User: The target is the terpene synthase N-terminal domain-containing protein from Punica granatum.

Target sequence: MEVKRMLTDADDDFHKPLNKLNLIDQIQCLGIGYLFDREIAEVLERIHGRYFVNCDHVDYARDLCTTALMFRLLRQQGYRISCGK

Starting minibinder sequence: SFSEEELKIKEEIFERLEEIKDKYVEEGQSQEEVLDDFFEMYEEVVKKHGISEEDFFILFDFAFAELIAEMQ

Folding the sequences together gives this model.
């Protein structure tokens, strides 16, 4: 499945995390994120560990936009996990 | 358009976002600390005003867009 492969391709996680986050946002907007819950969680965890912990800044506004998007996606994922428990 | 109450909440979010931005830009906080501050703001605003997550992000998006425009 092309969507699953696009999510699991690790090459984009470190260099262009915003592209991967935007892909996840599009999947959630289409209402199909539940089909890829594990893959989405794994991608968000990898980006958090590689990008947010070990920061190389490009510019402040882009950094804030990336962080705000990660924040939204993590909230979306947390509600679905919490309801299951 | 937003109700008067929604505008008040949006302005509260904007003021908190300015504080978070200043800590990041001027005080050398990490992006992980910014993310933690977003979660703290979320919990505080939702608890204080009793709004849903969906309504929070509608107001957050407008406040955040204003913050980014201000940084230009």
């Amino acid at each position: 499945m092309e969507v699953k492969r696009m999510l699991t391709d690790a090459d984009d996680d470190f260099h262009k995390p915003l592209n991967k986050l935007n892909l996840i946002d599009q999947i959630q907007c289409l209402g199909i994120g539940y089909l890829f819950d594990r893959e989405i969680a794994e991608v968000l965890e990898r980006i958090h560990g590689r990008y947010f912990v070990n920061c190389d800044h490009v510019d402040y506004a882009r950094d804030l936009c990336t962080t705000a998007l990660m924040f939204r996606l993590l909230r979306q994922q947390g509600y679905r996990i919490s309801c299951g428990k | 358009s937003f109700s008067e109450e929604e505008l008040k909440i949006k302005e509260e979010i904007f003021e908190r976002l300015e504080e978070i931005k200043d800590k990041y830009v001027e005080e050398g906080q990490s992006q992980e600390e910014v993310l933690d501050d977003f979660f703290e703001m979320y919990e505080e605003v939702v608890k204080k005003h009793g709004i849903s997550e969906e309504d929070f992000f509608i107001l957050f998006d407008f406040a955040f867009a204003e913050l980014i425009a201000e940084m230009q």

Reply: None of these binders has been made or tested; all structures and binding effects are predictions.

User: For the first step, does the binder bind the target better with the mutation F38L?

Reply: No, predicted binding is about the same. F38, in the binder's second helix, rests against target T67, A68 and F71. Leucine loses A68, while binder E32 and D36 pick up target H48 and C83, perhaps compensating. The starting design remains the template, the best design so far, on which each step builds.

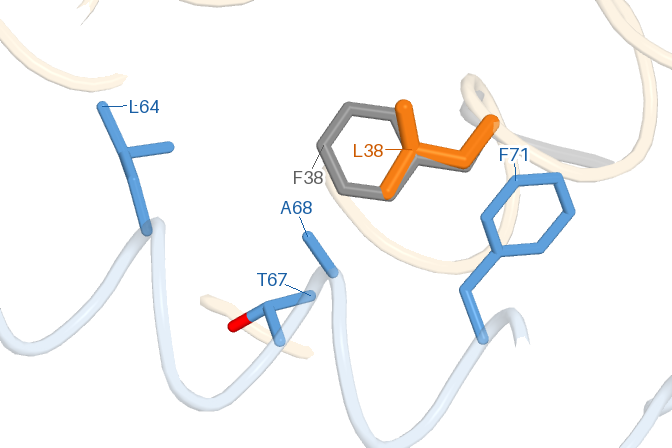
F38L, with the old side chain gray, the new one orange, and target L64, T67, A68 and F71 blue. Throughout, dashed lines are the polar contacts of just the one model drawn; a bond that most other predictions lack is treated as absent in the text.

User: Does L35M make the binder–target association less stable?

Reply: No, computed stability is about the same. In the second helix, binder L35 nestles among target T67, M70, F71 and L74. Methionine, also flexible and nonpolar, keeps these neighbours and adds target F52 without clear benefit. The template keeps leucine.

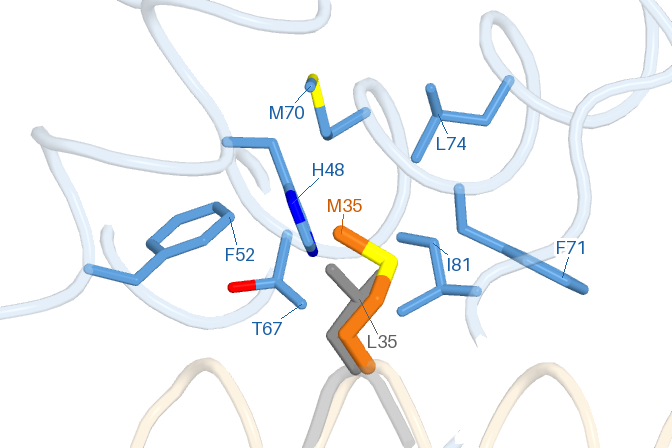
L35M among target F52, T67, M70, F71 and L74.

User: Explain what I68F does to binding.

Reply: It leaves predicted binding essentially unchanged. Either side chain at this third-helix position touches target A61 and C65, so the larger ring finds no new partner. Isoleucine stays.

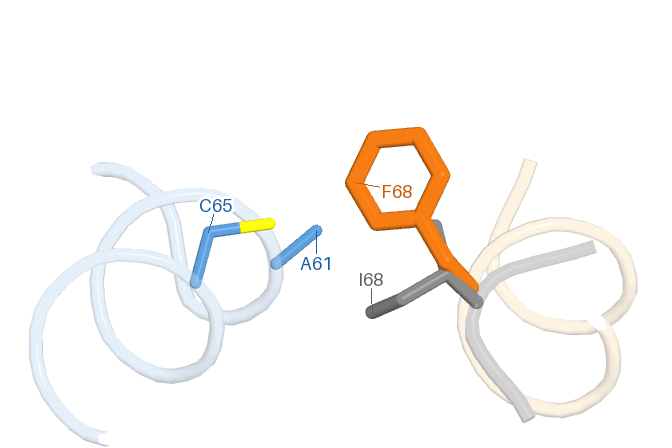
I68F beside target A61 and C65.

User: Is Q31G/F56E/M71F an improvement or a regression over the template?

Reply: A large predicted regression. Binder Q31 had hydrogen-bonded to target T67 and the D63 backbone. Binder F56 had met target F71, and binder M71 had covered target Y60, A61 and L64. The variant cannot be placed reliably. Removing a hydrogen-bonding side chain or putting a charge against a ring could each hurt, but no mutation is isolated, and none is kept.

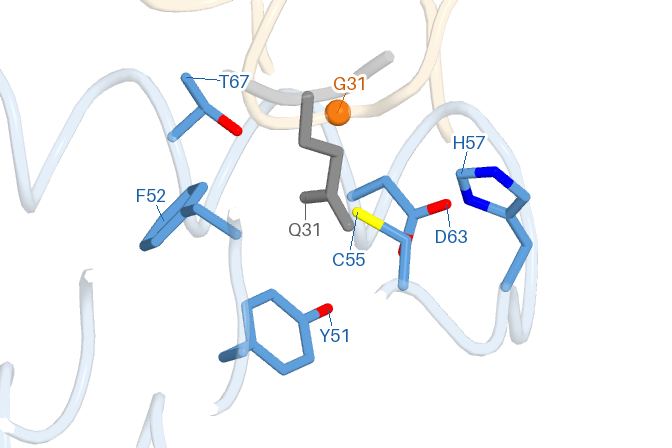
Q31G laid onto the template's pose, near target Y51, F52, D63 and T67.

User: Does the binder bind better with F38M?

Reply: No, about the same in the prediction. Methionine preserves the contacts with target T67, A68 and F71, suggesting that this position needs nonpolar bulk more than a ring. The template is unchanged.

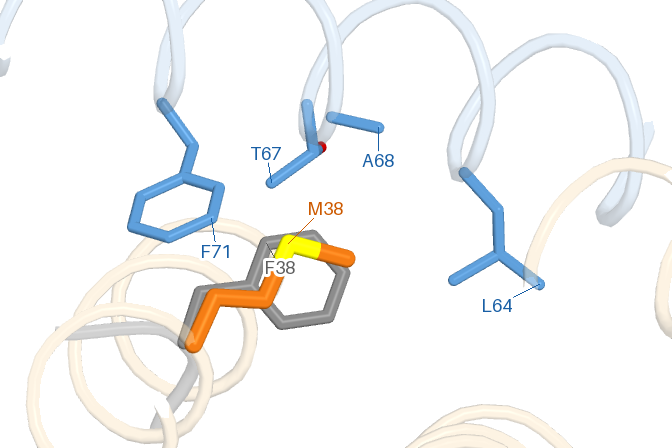
F38M against target L64, T67, A68 and F71.

User: Does D61P make the association less stable?

Reply: Yes, it is predicted to be far less stable. Binder D61 had formed a salt bridge with target R72, and the variant has no dependable bound arrangement. Proline lacks the backbone hydrogen that a helix relies on, so it may distort the third helix. It is not carried forward.

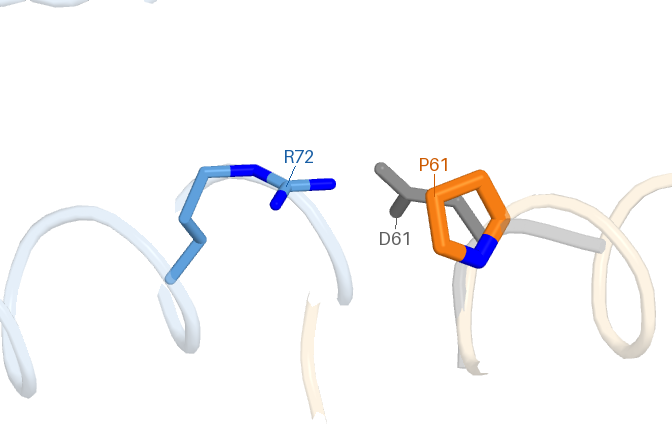
D61P laid onto the template's pose, beside target R72.

User: What does Q31R do to binding?

Reply: It enhances predicted binding. In the second helix, binder Q31 lay against target Y51 and F52 and hydrogen-bonded to T67 and the D63 backbone. Arginine trades those bonds for a salt bridge with target D63 and hydrogen bonds to the Y51 and D56 backbones, while still touching both aromatic residues. Binder E32 also gains a backbone-to-backbone bond with target F52. A long side chain with a positive tip seems to suit this mix of rings and oxygens. The variant becomes the template.

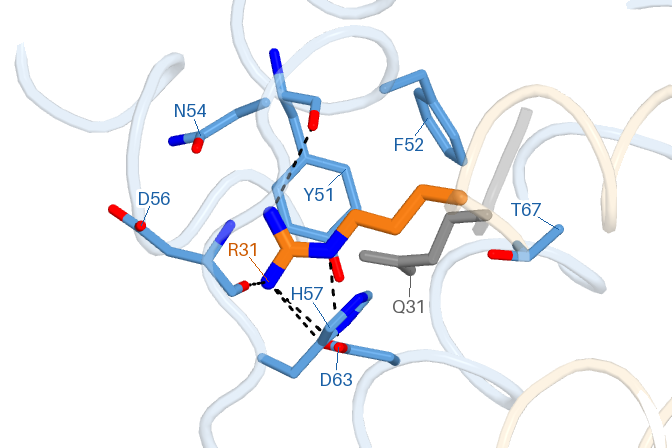
Q31R among target Y51, F52, D56, D63 and T67.

User: In terms of binding, is L35M/F57W/F60N an improvement or a regression?

Reply: A large regression, as modelled. Binder L35, F57 and F60 all bordered target F71, and where the variant would sit is uncertain. L35M was tolerated on the earlier template, so suspicion falls on the bulkier tryptophan or the polar asparagine, without separating them. The Q31R template stands.

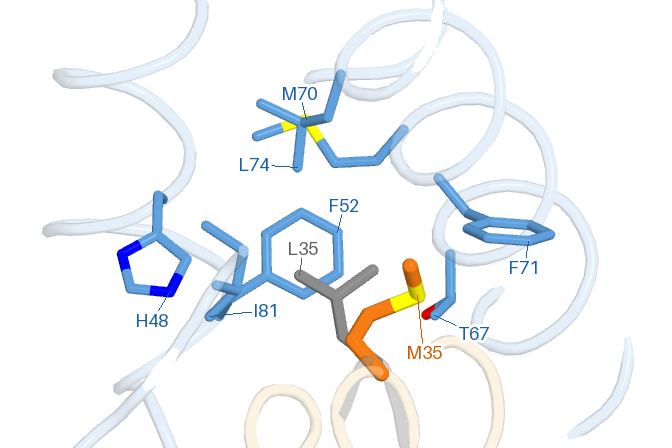
L35M laid onto the template's pose, near target F52, M70, F71 and L74.

User: Does the binder bind better with Y24F/F38M/D61N?

Reply: Yes, it is expected to bind better. In the first helix, binder F24 lacks tyrosine's hydrogen bonds to target H57 and D63 but still lies against Y60, D63 and L64. Binder M38 keeps the old neighbours, N61 gives up the salt bridge to target R72, and binder R31 loses its bond to target D56. These losses do not explain the gain, and no single mutation can be credited. All three join Q31R in the template.

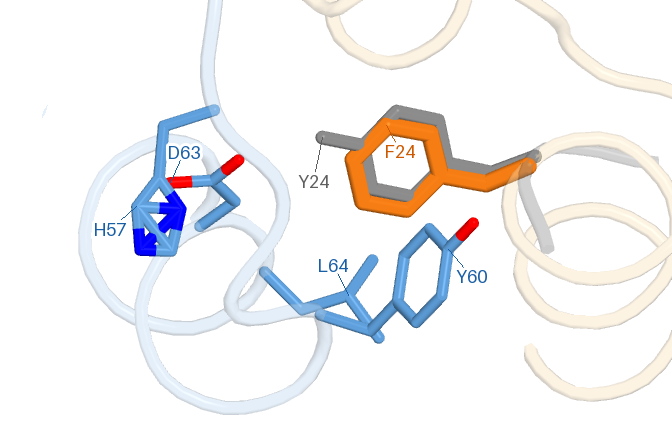
Y24F beside target H57, Y60, D63 and L64.

User: Does F39S make the association less stable?

Reply: Yes, the modelled association is less stable. From the second helix, binder F39 spans target F71, L74 and R75, whereas serine only grazes F71. Although contacts also shift elsewhere, lost nonpolar coverage is the likely cost. Phenylalanine stays.

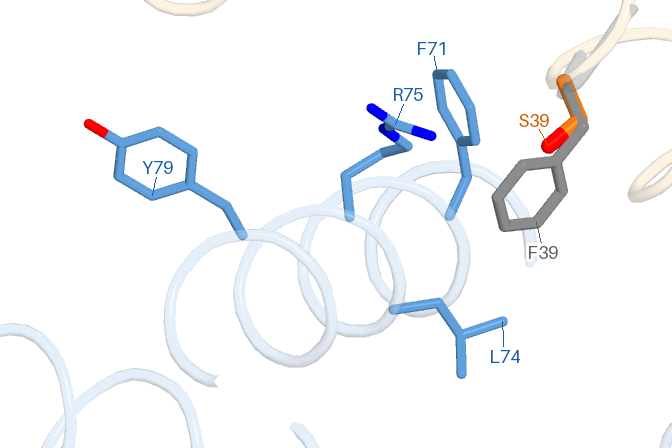
F39S facing target F71, L74, R75 and Y79.

User: Explain what L35Y/E53Q/Q72N does to binding.

Reply: It greatly impairs predicted binding. Binder Y35 loses leucine's contact with target M70, and binder Q53 touches target R75 without the former salt bridge. The binder's last residue has no lasting contact in either form. The backbone bond between binder E32 and target F52 also disappears. Added bulk and lost charge are both plausible causes, and the template is retained.

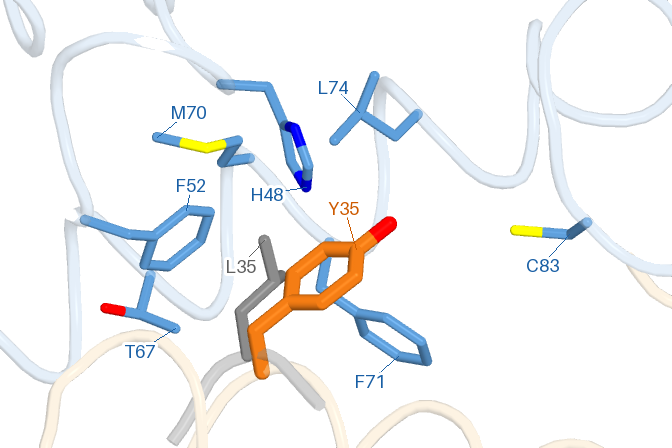
L35Y among target F52, T67, M70, F71 and L74.

User: Is K21E/D36A/F39H an improvement or a regression?

Reply: A large computed regression. Binder K21 had touched target L64, binder D36 had met target C83, and binder F39 had covered target F71, L74 and R75. No trustworthy placement emerges for the variant. A more polar residue at binder position 39 may contribute, as F39S suggests, but the effects cannot be separated. None is adopted.

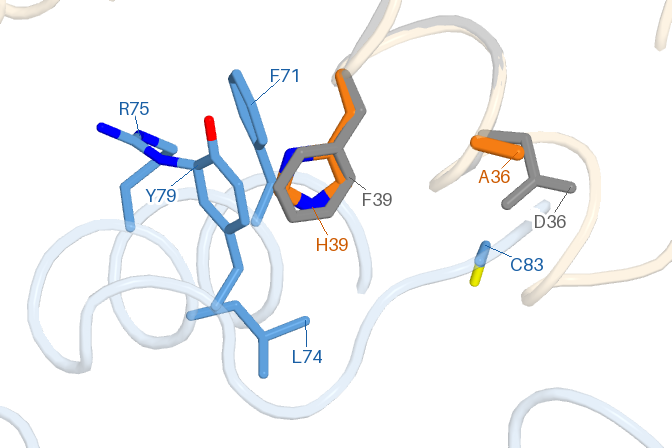
F39H and D36A laid onto the template's pose, near target F71, L74, R75 and C83.

User: Does the binder bind better with L35Y alone?

Reply: No, predicted binding is far worse. Tyrosine reaches target H48 but again loses M70. Binder E32 loses its backbone bond to target F52, and binder F39 and F56 come away from target L74 and F71, respectively. The rigid, polar-tipped ring probably disturbs a site that accepts leucine or methionine, which could by itself account for the L35Y/E53Q/Q72N result. Leucine stays.

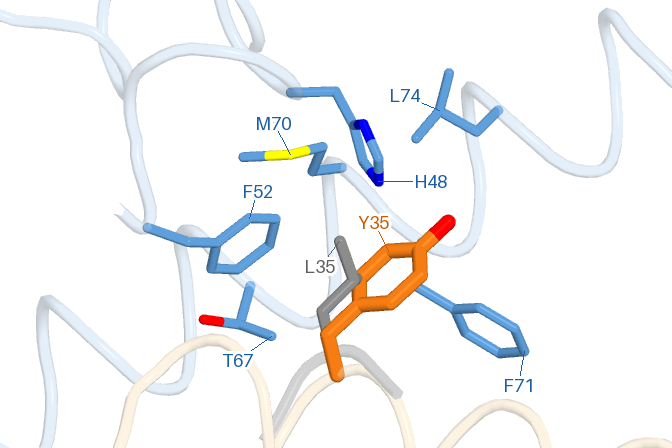
L35Y beside target H48, F52, M70, F71 and L74.

User: Does F39D/E53Q/F64H make the association less stable?

Reply: Yes, much less stable in the prediction. Binder D39 forms a salt bridge with target R75 but abandons F71 and L74. Binder Q53 swaps its salt bridge with target R75 for a bond to that residue's backbone, and binder H64 loses target C65. The new polar contacts apparently cannot replace nonpolar coverage, though each mutation's share is unknown. The template holds.

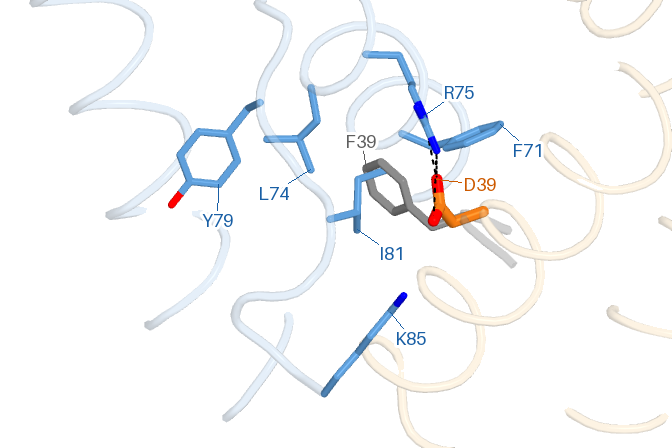
F39D near target F71, L74, R75 and I81.

User: What does F57M do to binding?

Reply: It leaves computed binding about the same. In the third helix, methionine keeps phenylalanine's contacts with target F71 and R72 and lets go of R75, a contact that appears dispensable from this position. The template keeps F57.

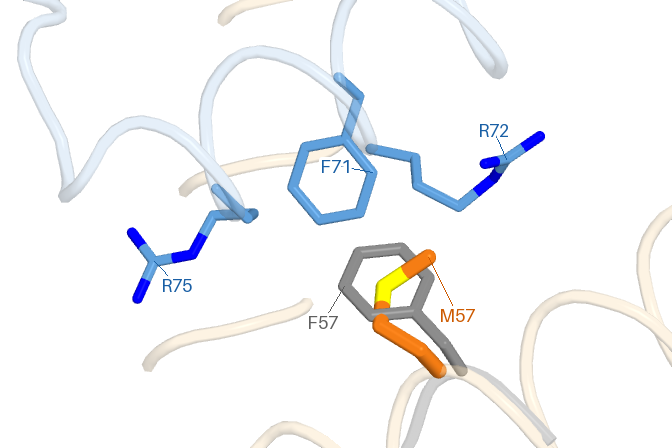
F57M against target F71, R72 and R75.

User: Is K21Y/V34E/L67A an improvement or a regression?

Reply: A large predicted regression. Binder K21 and, faintly, L67 had touched target L64, while binder V34 sat against target T67. The variant's position is too uncertain to read contacts from. Burying glutamate's charge in place of valine might be costly, but that is not isolated. The mutations are dropped.

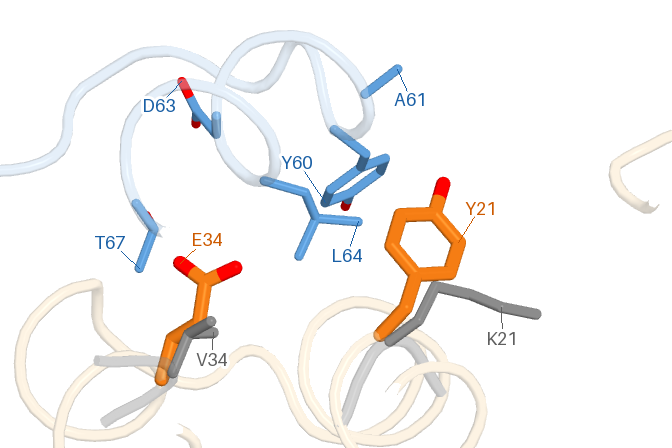
K21Y and V34E laid onto the template's pose, near target Y60, D63, L64 and T67.

User: Does the binder bind better with K21G/E32T/E53L?

Reply: No, it is expected to bind far worse. Binder G21 only brushes target L64, where lysine had rested. Binder T32 keeps the backbone bond to target F52 and adds hydrogen bonding there, while binder L53 touches target R75 without the salt bridge. Lost charge pairing and a helix loosened by glycine may both contribute. The template is unchanged.

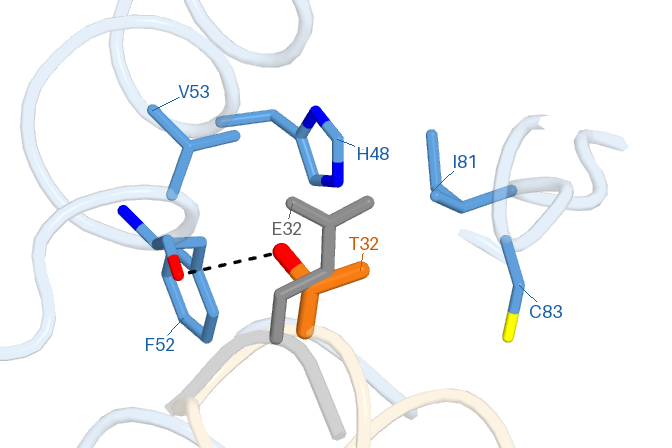
E32T near target H48, F52 and V53.

User: Which design is best overall, and what does this target want from a binder?

Reply: The best carries Y24F/Q31R/F38M/D61N. It is predicted to bind far better than the start, with a confidently modelled interface.

Final sequence: SFSEEELKIKEEIFERLEEIKDKFVEEGQSREEVLDDMFEMYEEVVKKHGISEEDFFILFNFAFAELIAEMQ

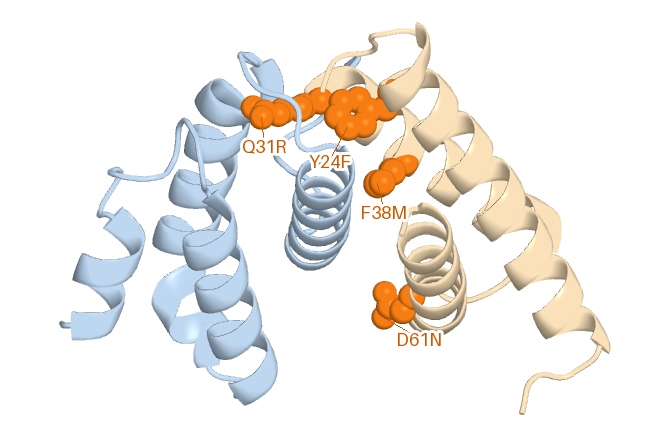
The final complex, with the target pale blue, the binder pale orange and side chains that differ from the start as orange spheres.

The predictions favor a nonpolar cluster around target F71, supplied by binder L35, M38, F39, Y42, F56, F57 and F60. Binder position 35 suits leucine or methionine, and 39 does best with phenylalanine among the residues tried. Positions 38 and 57 accept either phenylalanine or methionine. Binder K21, F24, V25, F64, I68 and M71 cover the neighbouring target patch of Y60, A61, L64 and C65, where a ring at binder position 68 adds no predicted benefit.

Among polar contacts, the predictions most clearly favor binder R31, which pairs with target D63 and bonds to the nearby backbone. The salt bridge from binder E53 to target R75 may matter, though it changes only alongside other mutations, while the one to target R72 appears dispensable.

In the binder, the predictions argue against tyrosine at 35, small or polar residues at 39 and proline at 61. Less certainly, they disfavor glycine in the contacting helices and polar or charged replacements at 34, 56, 60 and 64.